User: The target is a type II toxin-antitoxin system HigB family toxin from Cyanophyceae, possibly a single domain of it.

Target sequence: MHLISICNLREDAAKYPDLKKEIEDWHITVKKAEWQNLEDVRKISRDAEAVGNFTVFNIKGNDYPLIVGINYETKEVHYKYLLTYAEYNK

Starting nanobody, numbered sequentially like the target: QVQLQESGGGLVMTGGSLRLSCAVSGRLFILLDVAWFRQAPGKEREFVSGMRVLDGSTYSADSVKDRFTISRDKTKNTVYLQMNSLKPEDTAVYYCAAKMFVSDSPIEDPSGMHYWGQGTQVTVSS

Co-folded model of the target and the binder:
């Protein structure tokens, strides 16, 4: 799959020093993936969830929701948002 | 999968108050925009009030913004609609709806909602 807006994802992840490794490992997983549907995604990321045309990954356990759009036909993953439950719970 | 369950509807006299609850199942509550819509008999569904759960920002129709208050309980994954100074014109089925906050659709637009509750009847009598 091809990850769109990786520069924006890296920029947003840089706010959290412990997250850089996890994001780069996730990016490697995306580059190697040949996902055709959500079932293929969940074989690698068992807790991935779909809502409308968005897919939510949980990075570093369940600490960092990562929201993407997946186009299975063009094999593109579009970065949309990265957040942390720590900021929500404050 | 997200599921929405409304409660708190009923019969109330003009000038009275009700509090509606929308319980949101699943882990995605923080990522949702949650809105209340209402539909009276023979009328189109209309936006009442909505909230971005992530930051607590609220949006209300002009007709209700001085009488209705939307709020959330983070620990119960629940959105509330406090309805005060109720009028017969507020009589409708009230629906809770939700979408992802990253969606481009406005919170007032029912066609942009990904999930719908089954509705709760509110009846305001003279």
């Amino acid at each position: 799959m091809h990850l769109i807006s990786i520069c924006n994802l890296r920029e947003d992840a840089a706010k959290y020093p412990d997250l850089k490794k996890e994001i780069e490992d996730w990016h490697i997983t995306v580059k190697k993936a040949e996902w055709q549907n959500l079932e293929d995604v969940r074989k690698i990321s068992r807790d991935a969830e779909a809502v409308g045309n968005f897919t939510v990954f949980n990075i570093k356990g369940n600490d960092y929701p990562l929201i993407v759009g997946i186009n299975y036909e063009t094999k593109e993953v579009h970065y949309k948002y990265l957040l942390t439950y720590a900021e929500y719970n404050k | 999968q997200v599921q929405l369950q409304e409660s708190g509807g009923g019969l109330v006299m003009t000038g009275g108050s009700l509090r509606l609850s929308c319980a949101v199942s699943g882990r995605l509550f923080i990522l949702l925009d949650v809105a209340w819509f209402r539909q009276a008999p023979g009328k189109e569904r209309e936006f009442v009030s909505g909230m971005r759960v992530l930051d607590g920002s609220t949006y209300s129709a002009d007709s209700v913004k001085d009488r209705f208050t939307i709020s959330r309980d983070k620990t119960k994954n629940t959105v509330y609609l406090q309805m005060n100074s109720l009028k017969p014109e507020d009589t409708a089925v009230y629906y809770c709806a939700a979408k992802m906050f990253v969606s481009d659709s406005p919170i007032e637009d029912p066609s942009g909602m990904h999930y719908w509750g089954q509705g709760t009847q509110v009846t305001v009598s003279s």

All structures and outcomes here are model predictions, untested by experiment.

What does Ile30Phe in the binder's CDR1 do?

Reply: It is predicted to bind about as well as the starting design, which remains the current lead. Ile30 lies against target Leu83, Tyr85 and Tyr88. The ring keeps all three and also reaches Pro65, but the extra hydrophobic bulk brings no evident benefit.

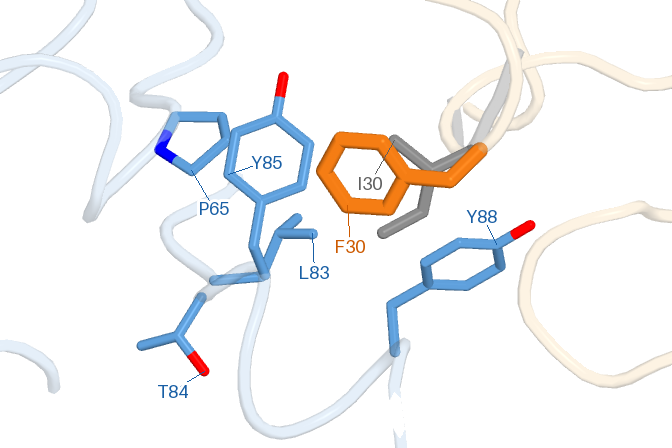
Ile30Phe near target Pro65, Leu83, Tyr85 and Tyr88, with the old side chain gray, the new one orange and target residues blue. Dashes in these pictures mark polar contacts in a single prediction; the text goes by what most predictions agree on, which may be fewer bonds.

User: What about Phe29Gly in CDR1 with Phe101Tyr in CDR3?

Reply: The calculation strongly disfavors the pair. Phe29 only grazes target Tyr88, and glycine makes no lasting contact. Phe101 rests on target Ile67 and Tyr81, whereas tyrosine meets Leu83 instead. Binder Leu28 and Leu31 also lose hydrophobic contacts. A more flexible CDR1 or the added hydroxyl could be responsible, but their effects can't be separated.

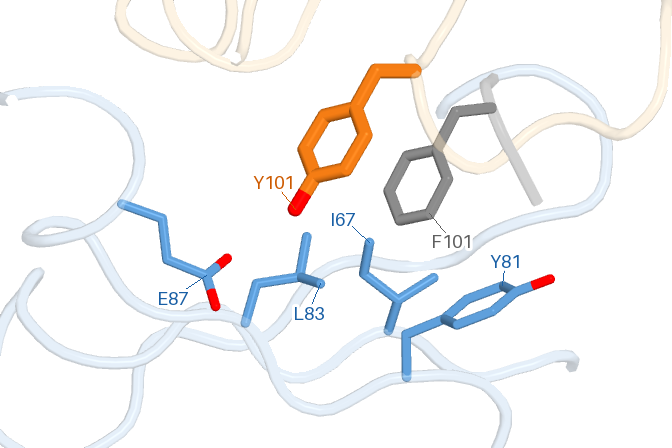
Phe101Tyr with target Ile67, Tyr81, Leu83 and Glu87.

User: And Ile30Val together with Val102Tyr in CDR3?

Reply: This variant is predicted to bind far worse. In the lead, Ile30 touches target Leu83, Tyr85 and Tyr88, while Val102 sits against Phe54, Ile67 and Tyr81. The variant has no reliably modelled binding position, so its contacts can't show which change is at fault.

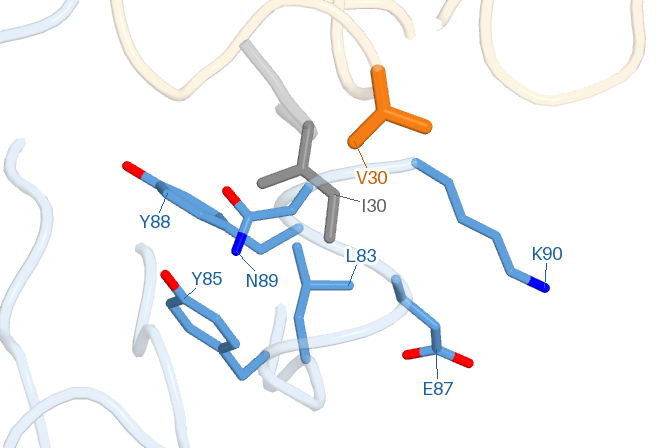
Ile30Val with target Leu83, Tyr85 and Tyr88.

User: How does Met100Leu in CDR3 fare?

Reply: The calculation is essentially indifferent, so the lead stays. Met100 spans target Val51, Phe54 and Ile67. The shorter, branched leucine keeps the first two and misses Ile67. Staying hydrophobic may be enough to suit these nonpolar strand residues.

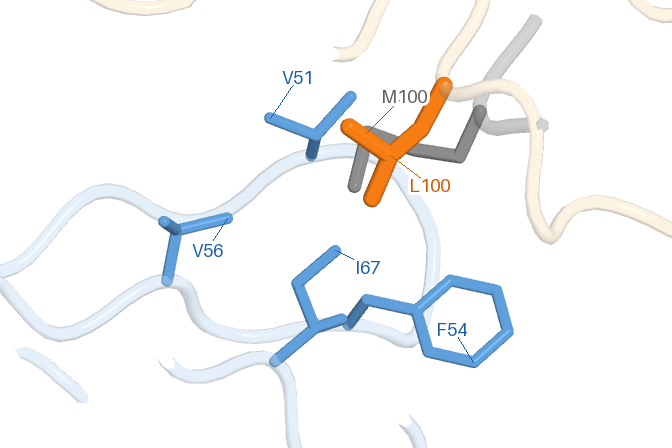
Met100Leu with target Val51, Phe54, Val56 and Ile67.

User: What happens with Leu54Gln in CDR2?

Reply: Predicted binding is worse. Binder Leu54 lightly brushes target Tyr81, Leu83 and Tyr88. Glutamine settles against Leu83, while binder Phe101 loses target Ile67. A polar amide is plausibly a poorer match for this largely nonpolar patch.

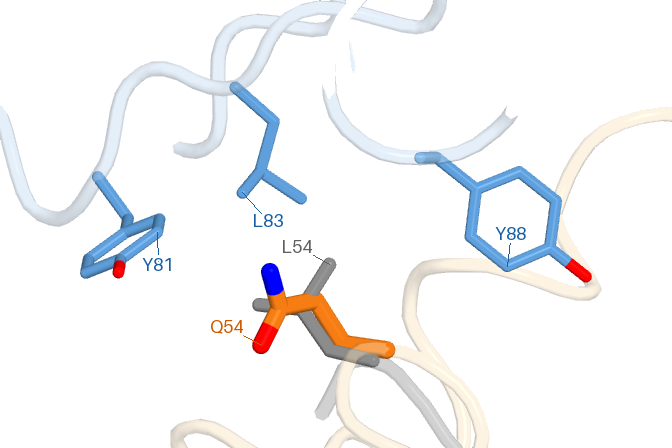
Leu54Gln with target Tyr81, Leu83 and Tyr88.

User: What if Leu28Asp in CDR1 is combined with Val102Ala?

Reply: The combination is heavily disfavored, and no dependable binding position emerges. In the lead, Leu28 contacts target Glu49, Val51 and Val56, so aspartate would put a negative charge near another. Alanine would cover less of target Phe54, Ile67 and Tyr81 than Val102 does. Either could hurt.

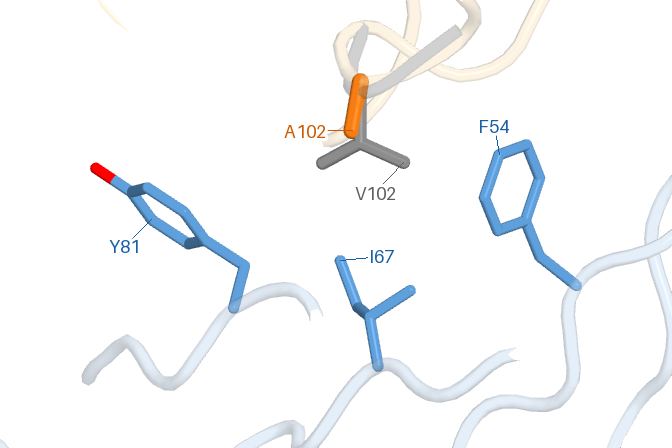
Val102Ala with target Phe54, Ile67 and Tyr81, the variant laid onto the earlier design's pose.

User: What does Ser103Arg in CDR3 do?

Reply: It is predicted to bind much worse. Serine just skims target Phe54, and arginine just skims Tyr81. Such faint contacts don't explain so large a drop, though a long, charged side chain may be hard to accommodate in this loop.

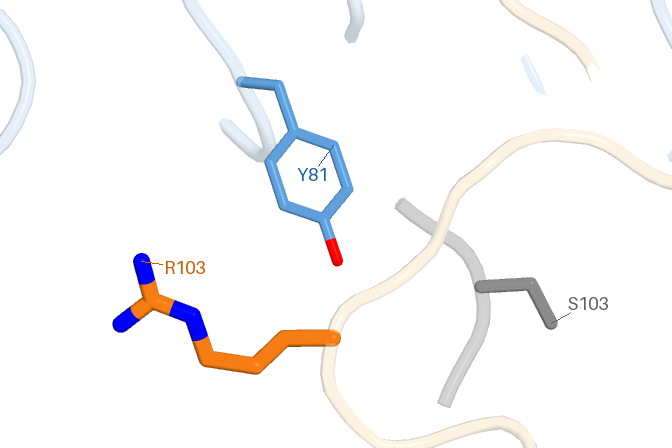
Ser103Arg near target Tyr81, with the old binder laid onto the new pose.

User: How about Ile30Gly with Tyr115Met in CDR3?

Reply: The calculation favors this variant, and it becomes the current lead, carrying both changes forward. Glycine gives up isoleucine's contacts with target Leu83 and Tyr85 and hardly reaches Tyr88. Methionine touches target Val51 more lightly than tyrosine does. Elsewhere, the backbone of binder Arg27 gains a hydrogen bond to target Tyr85, and Ser103 settles against target Phe54. Less bulk may let the loops seat differently, but neither change can be credited alone.

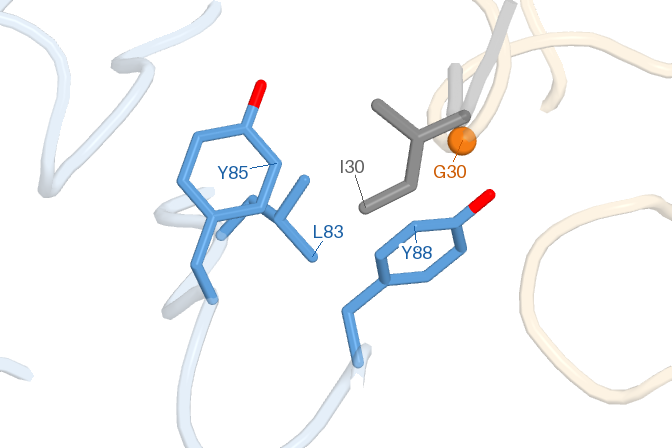
Ile30Gly with target Leu83, Tyr85 and Tyr88.

User: On that lead, what does Leu31Val in CDR1 do?

Reply: Predicted binding hardly moves, and the lead is kept. Leu31 lies on target Val56, Ile67 and Leu83. Valine holds the last two and trades Val56 for Tyr81, so a smaller aliphatic side chain seems to serve this hydrophobic patch similarly.

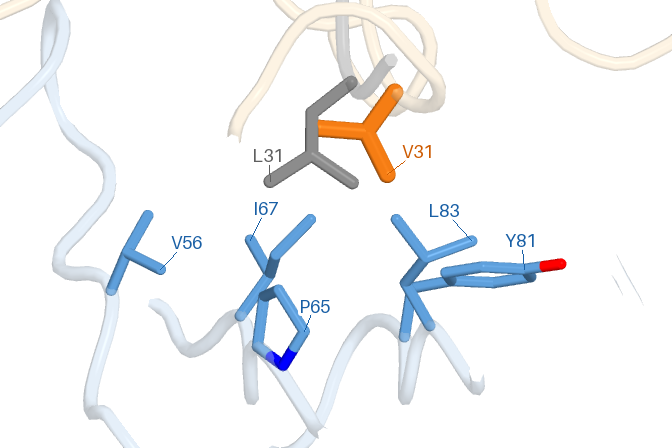
Leu31Val with target Val56, Ile67, Tyr81 and Leu83.

User: And Val53Leu in CDR2?

Reply: That variant is predicted to bind worse. Val53 sits at the edge of target Tyr88, yet the longer leucine finds no stable contact. Binder Leu31 loses target Ile67 and Leu83, and the bond from Arg27 to target Tyr85 disappears. The larger residue may be disturbing neighboring CDR1.

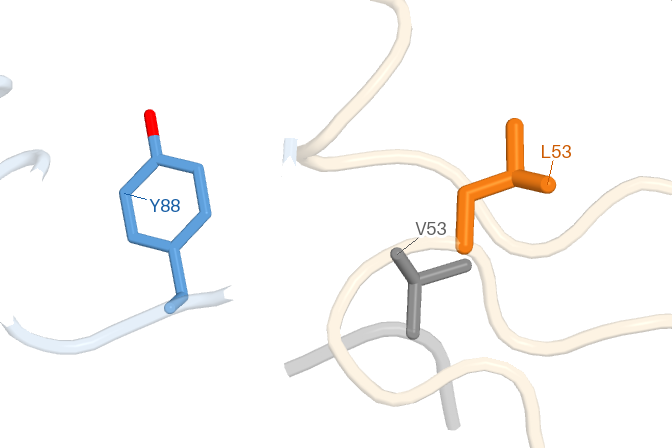
Val53Leu beside target Tyr88.

User: What about Phe101Trp and His114Arg, both in CDR3?

Reply: Together they are strongly disfavored. Tryptophan keeps phenylalanine's contact with target Tyr81. His114 covers target Val51, Gly52 and Phe54, while arginine retains only Gly52. A compact ring may suit that nonpolar spot better than a flexible, charged chain, although the bulkier tryptophan could also contribute.

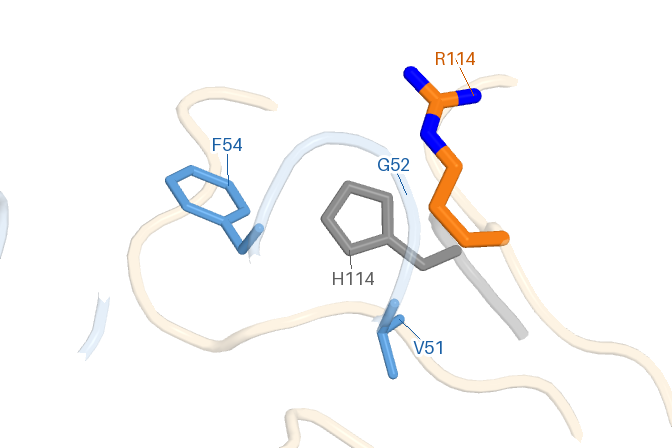
His114Arg with target Val51, Gly52 and Phe54.

User: What does Val102Gln do by itself?

Reply: It is predicted to bind far worse. Valine rests on target Phe54 and Ile67, and glutamine leaves both for Tyr81. Binder Leu31 and Phe101 lose contacts too. This suggests that a compact hydrophobic residue here helps hold the surrounding interface together.

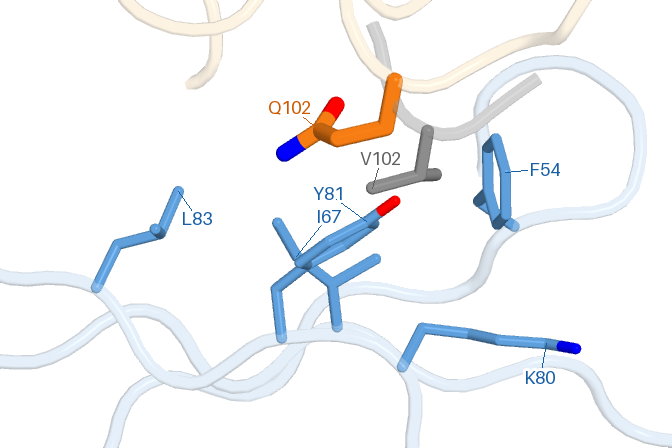
Val102Gln with target Phe54, Ile67, Lys80 and Tyr81.

User: How does Leu28Asn fare?

Reply: The calculation rates it about level with the lead, which stays. Leucine lies against target Glu49 and Val56. Asparagine keeps Val56 and hydrogen-bonds to Glu49, while binder Arg27 loses its bond to target Tyr85. This partly polar site appears to accept a neutral amide without rewarding it.

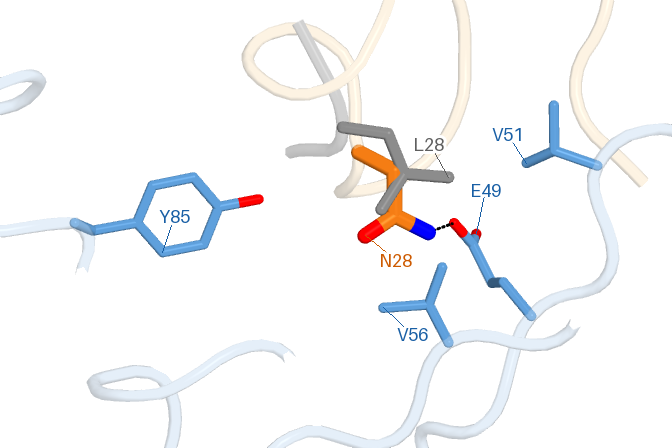
Leu28Asn with target Glu49, Val51, Val56 and Tyr85.

User: And Ser103Phe?

Reply: The change is disfavored. Serine touches target Phe54, and the ring reaches both Phe54 and Tyr81. However, binder Leu31 comes away from target Val56 and Ile67. Taken with the arginine result, this suggests that a large residue at 103 upsets the fit elsewhere.

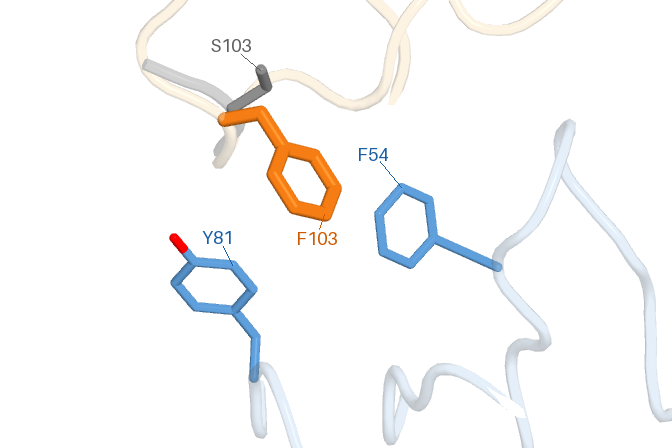
Ser103Phe with target Phe54 and Tyr81, the old binder laid onto the new pose.

User: What happens with Leu54Val?

Reply: Predicted binding is much worse. In the current lead, binder Leu54 contacts target Tyr81, whereas valine meets Tyr88. Binder Leu31 also loses target Val56, Ile67 and Leu83. Since glutamine is disfavored too, the position seems to need leucine's shape as well as its hydrophobicity.

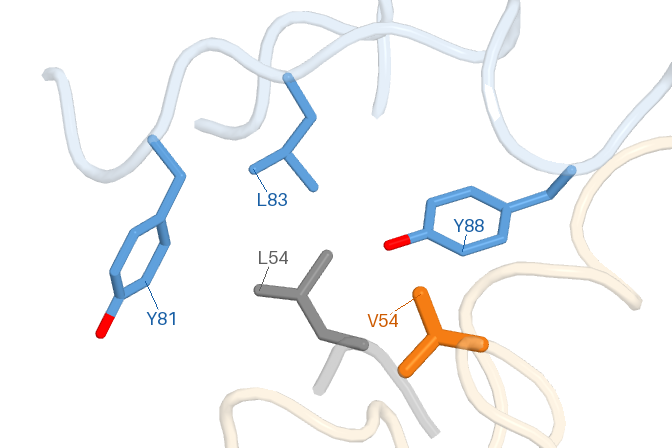
Leu54Val with target Tyr81, Leu83 and Tyr88.

User: What about Gly30Ala?

Reply: This variant is predicted to bind better and becomes the current lead, with Met115 retained. Glycine scarcely reaches target Tyr88, while alanine's methyl group nestles against both Tyr85 and Tyr88, with no other contact shifting. It probably fills a small space beside the two rings, and may also steady the loop.

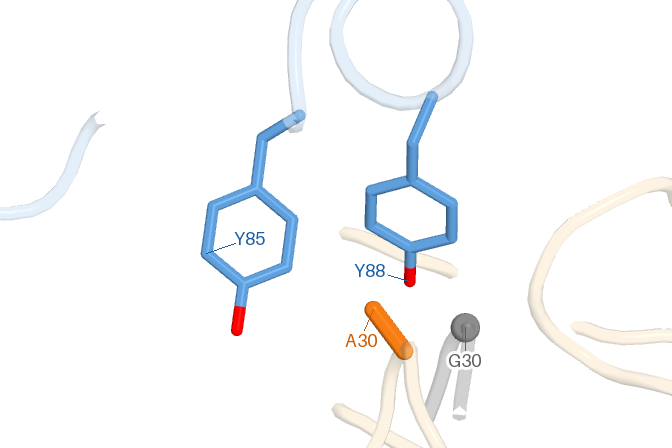
Gly30Ala with target Tyr85 and Tyr88.

User: How does Val102Tyr with Met115Ile compare?

Reply: The calculation disfavors the pair. Val102 contacts target Phe54, Ile67 and Tyr81, while tyrosine keeps only Phe54 and extends to Lys80. Isoleucine touches target Val51 just as methionine does. That makes the oversized tyrosine the likelier cause, though this variant doesn't isolate it.

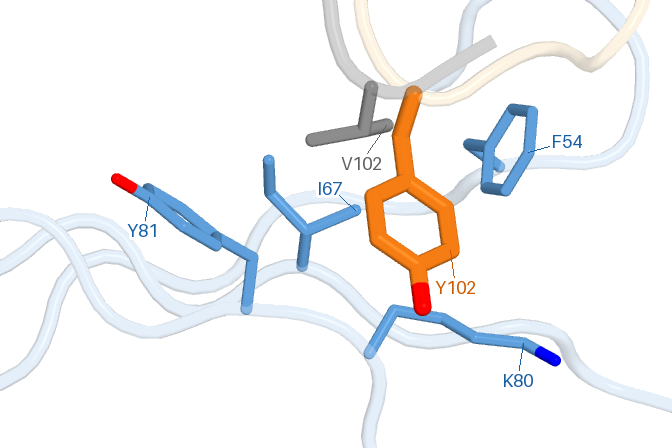
Val102Tyr with target Phe54, Ile67, Lys80 and Tyr81.

User: What does Phe101Arg do?

Reply: It is predicted to bind worse. The phenyl ring lies against target Ile67 and Tyr81, but arginine only brushes Tyr81. Binder Arg27 also loses its salt bridge to target Asp47. A charged group is probably a poor substitute for the ring on this hydrophobic surface.

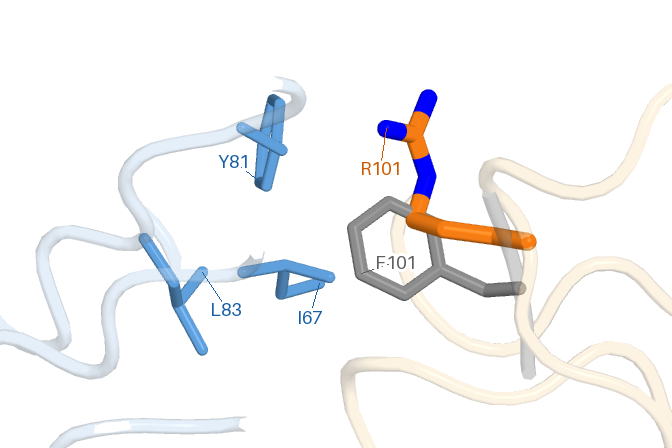
Phe101Arg with target Ile67, Tyr81 and Leu83.

User: And Leu28Asn combined with Leu31Phe?

Reply: This variant is predicted to bind far worse. Asn28 again keeps target Val56 and hydrogen-bonds to Glu49. Phe31 retains leucine's contacts with target Pro65 and Leu83, but exchanges Val56 and Ile67 for Tyr85. Binder Phe101 and Val102 each lose a contact as well. Leu28Asn alone makes little difference on the previous lead, so suspicion falls on the bulky ring at 31.

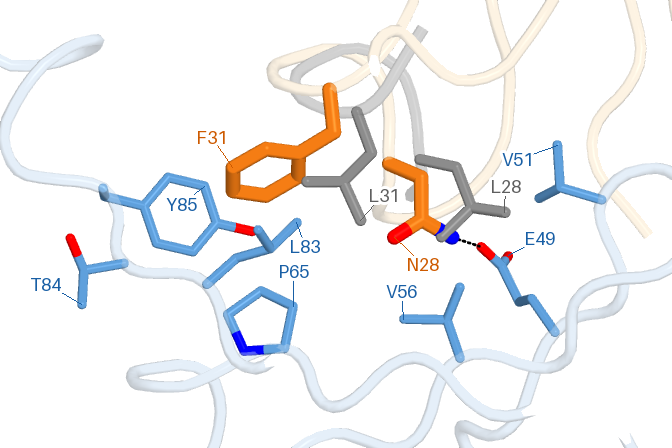
Leu31Phe and Leu28Asn with target Glu49, Val56, Pro65, Leu83 and Tyr85.

User: Which design comes out best overall?

Reply: The current lead, which differs from the start by Ile30Ala and Tyr115Met. It is predicted to bind far better than the starting nanobody, and its interface is modelled with confidence.

Final sequence: QVQLQESGGGLVMTGGSLRLSCAVSGRLFALLDVAWFRQAPGKEREFVSGMRVLDGSTYSADSVKDRFTISRDKTKNTVYLQMNSLKPEDTAVYYCAAKMFVSDSPIEDPSGMHMWGQGTQVTVSS

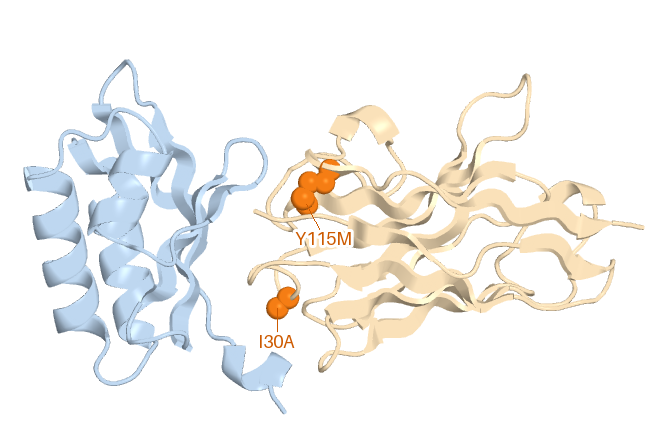
The whole final complex, with the target pale blue, the binder pale orange and the side chains that differ from the start as orange spheres.

User: So what does this target want from a binder?

Reply: The predictions favor closely fitted hydrophobic side chains over the target's strand residues Val51, Phe54, Val56, Ile67 and Tyr81, and nearby Leu83. Binder positions 31 and 100 to 102 carry that core: leucine or valine at 31, methionine or leucine at 100, phenylalanine at 101 and valine at 102. His114 and Met115 cover the area around target Val51, though neither is tested by a single change.

Beside target Tyr85 and Tyr88, the calculation prefers alanine to glycine at binder position 30 and gains nothing from enlarging isoleucine to phenylalanine. In CDR2 it favors keeping Val53 and Leu54.

Polar contacts lie around the rim. Binder Arg27 engages target Asp47, Glu49 and Asn62, and framework Lys74 hydrogen-bonds to the backbone of target Tyr88, though no variant changes either. Position 28 accepts leucine or asparagine.

The predictions argue against charged or polar replacements at 54, 101 and 102, large residues at 103 and, less certainly, aromatic bulk at 31 or 102. A new local contact is not favored in itself, and often comes with a loosening of the hydrophobic core around binder Leu31.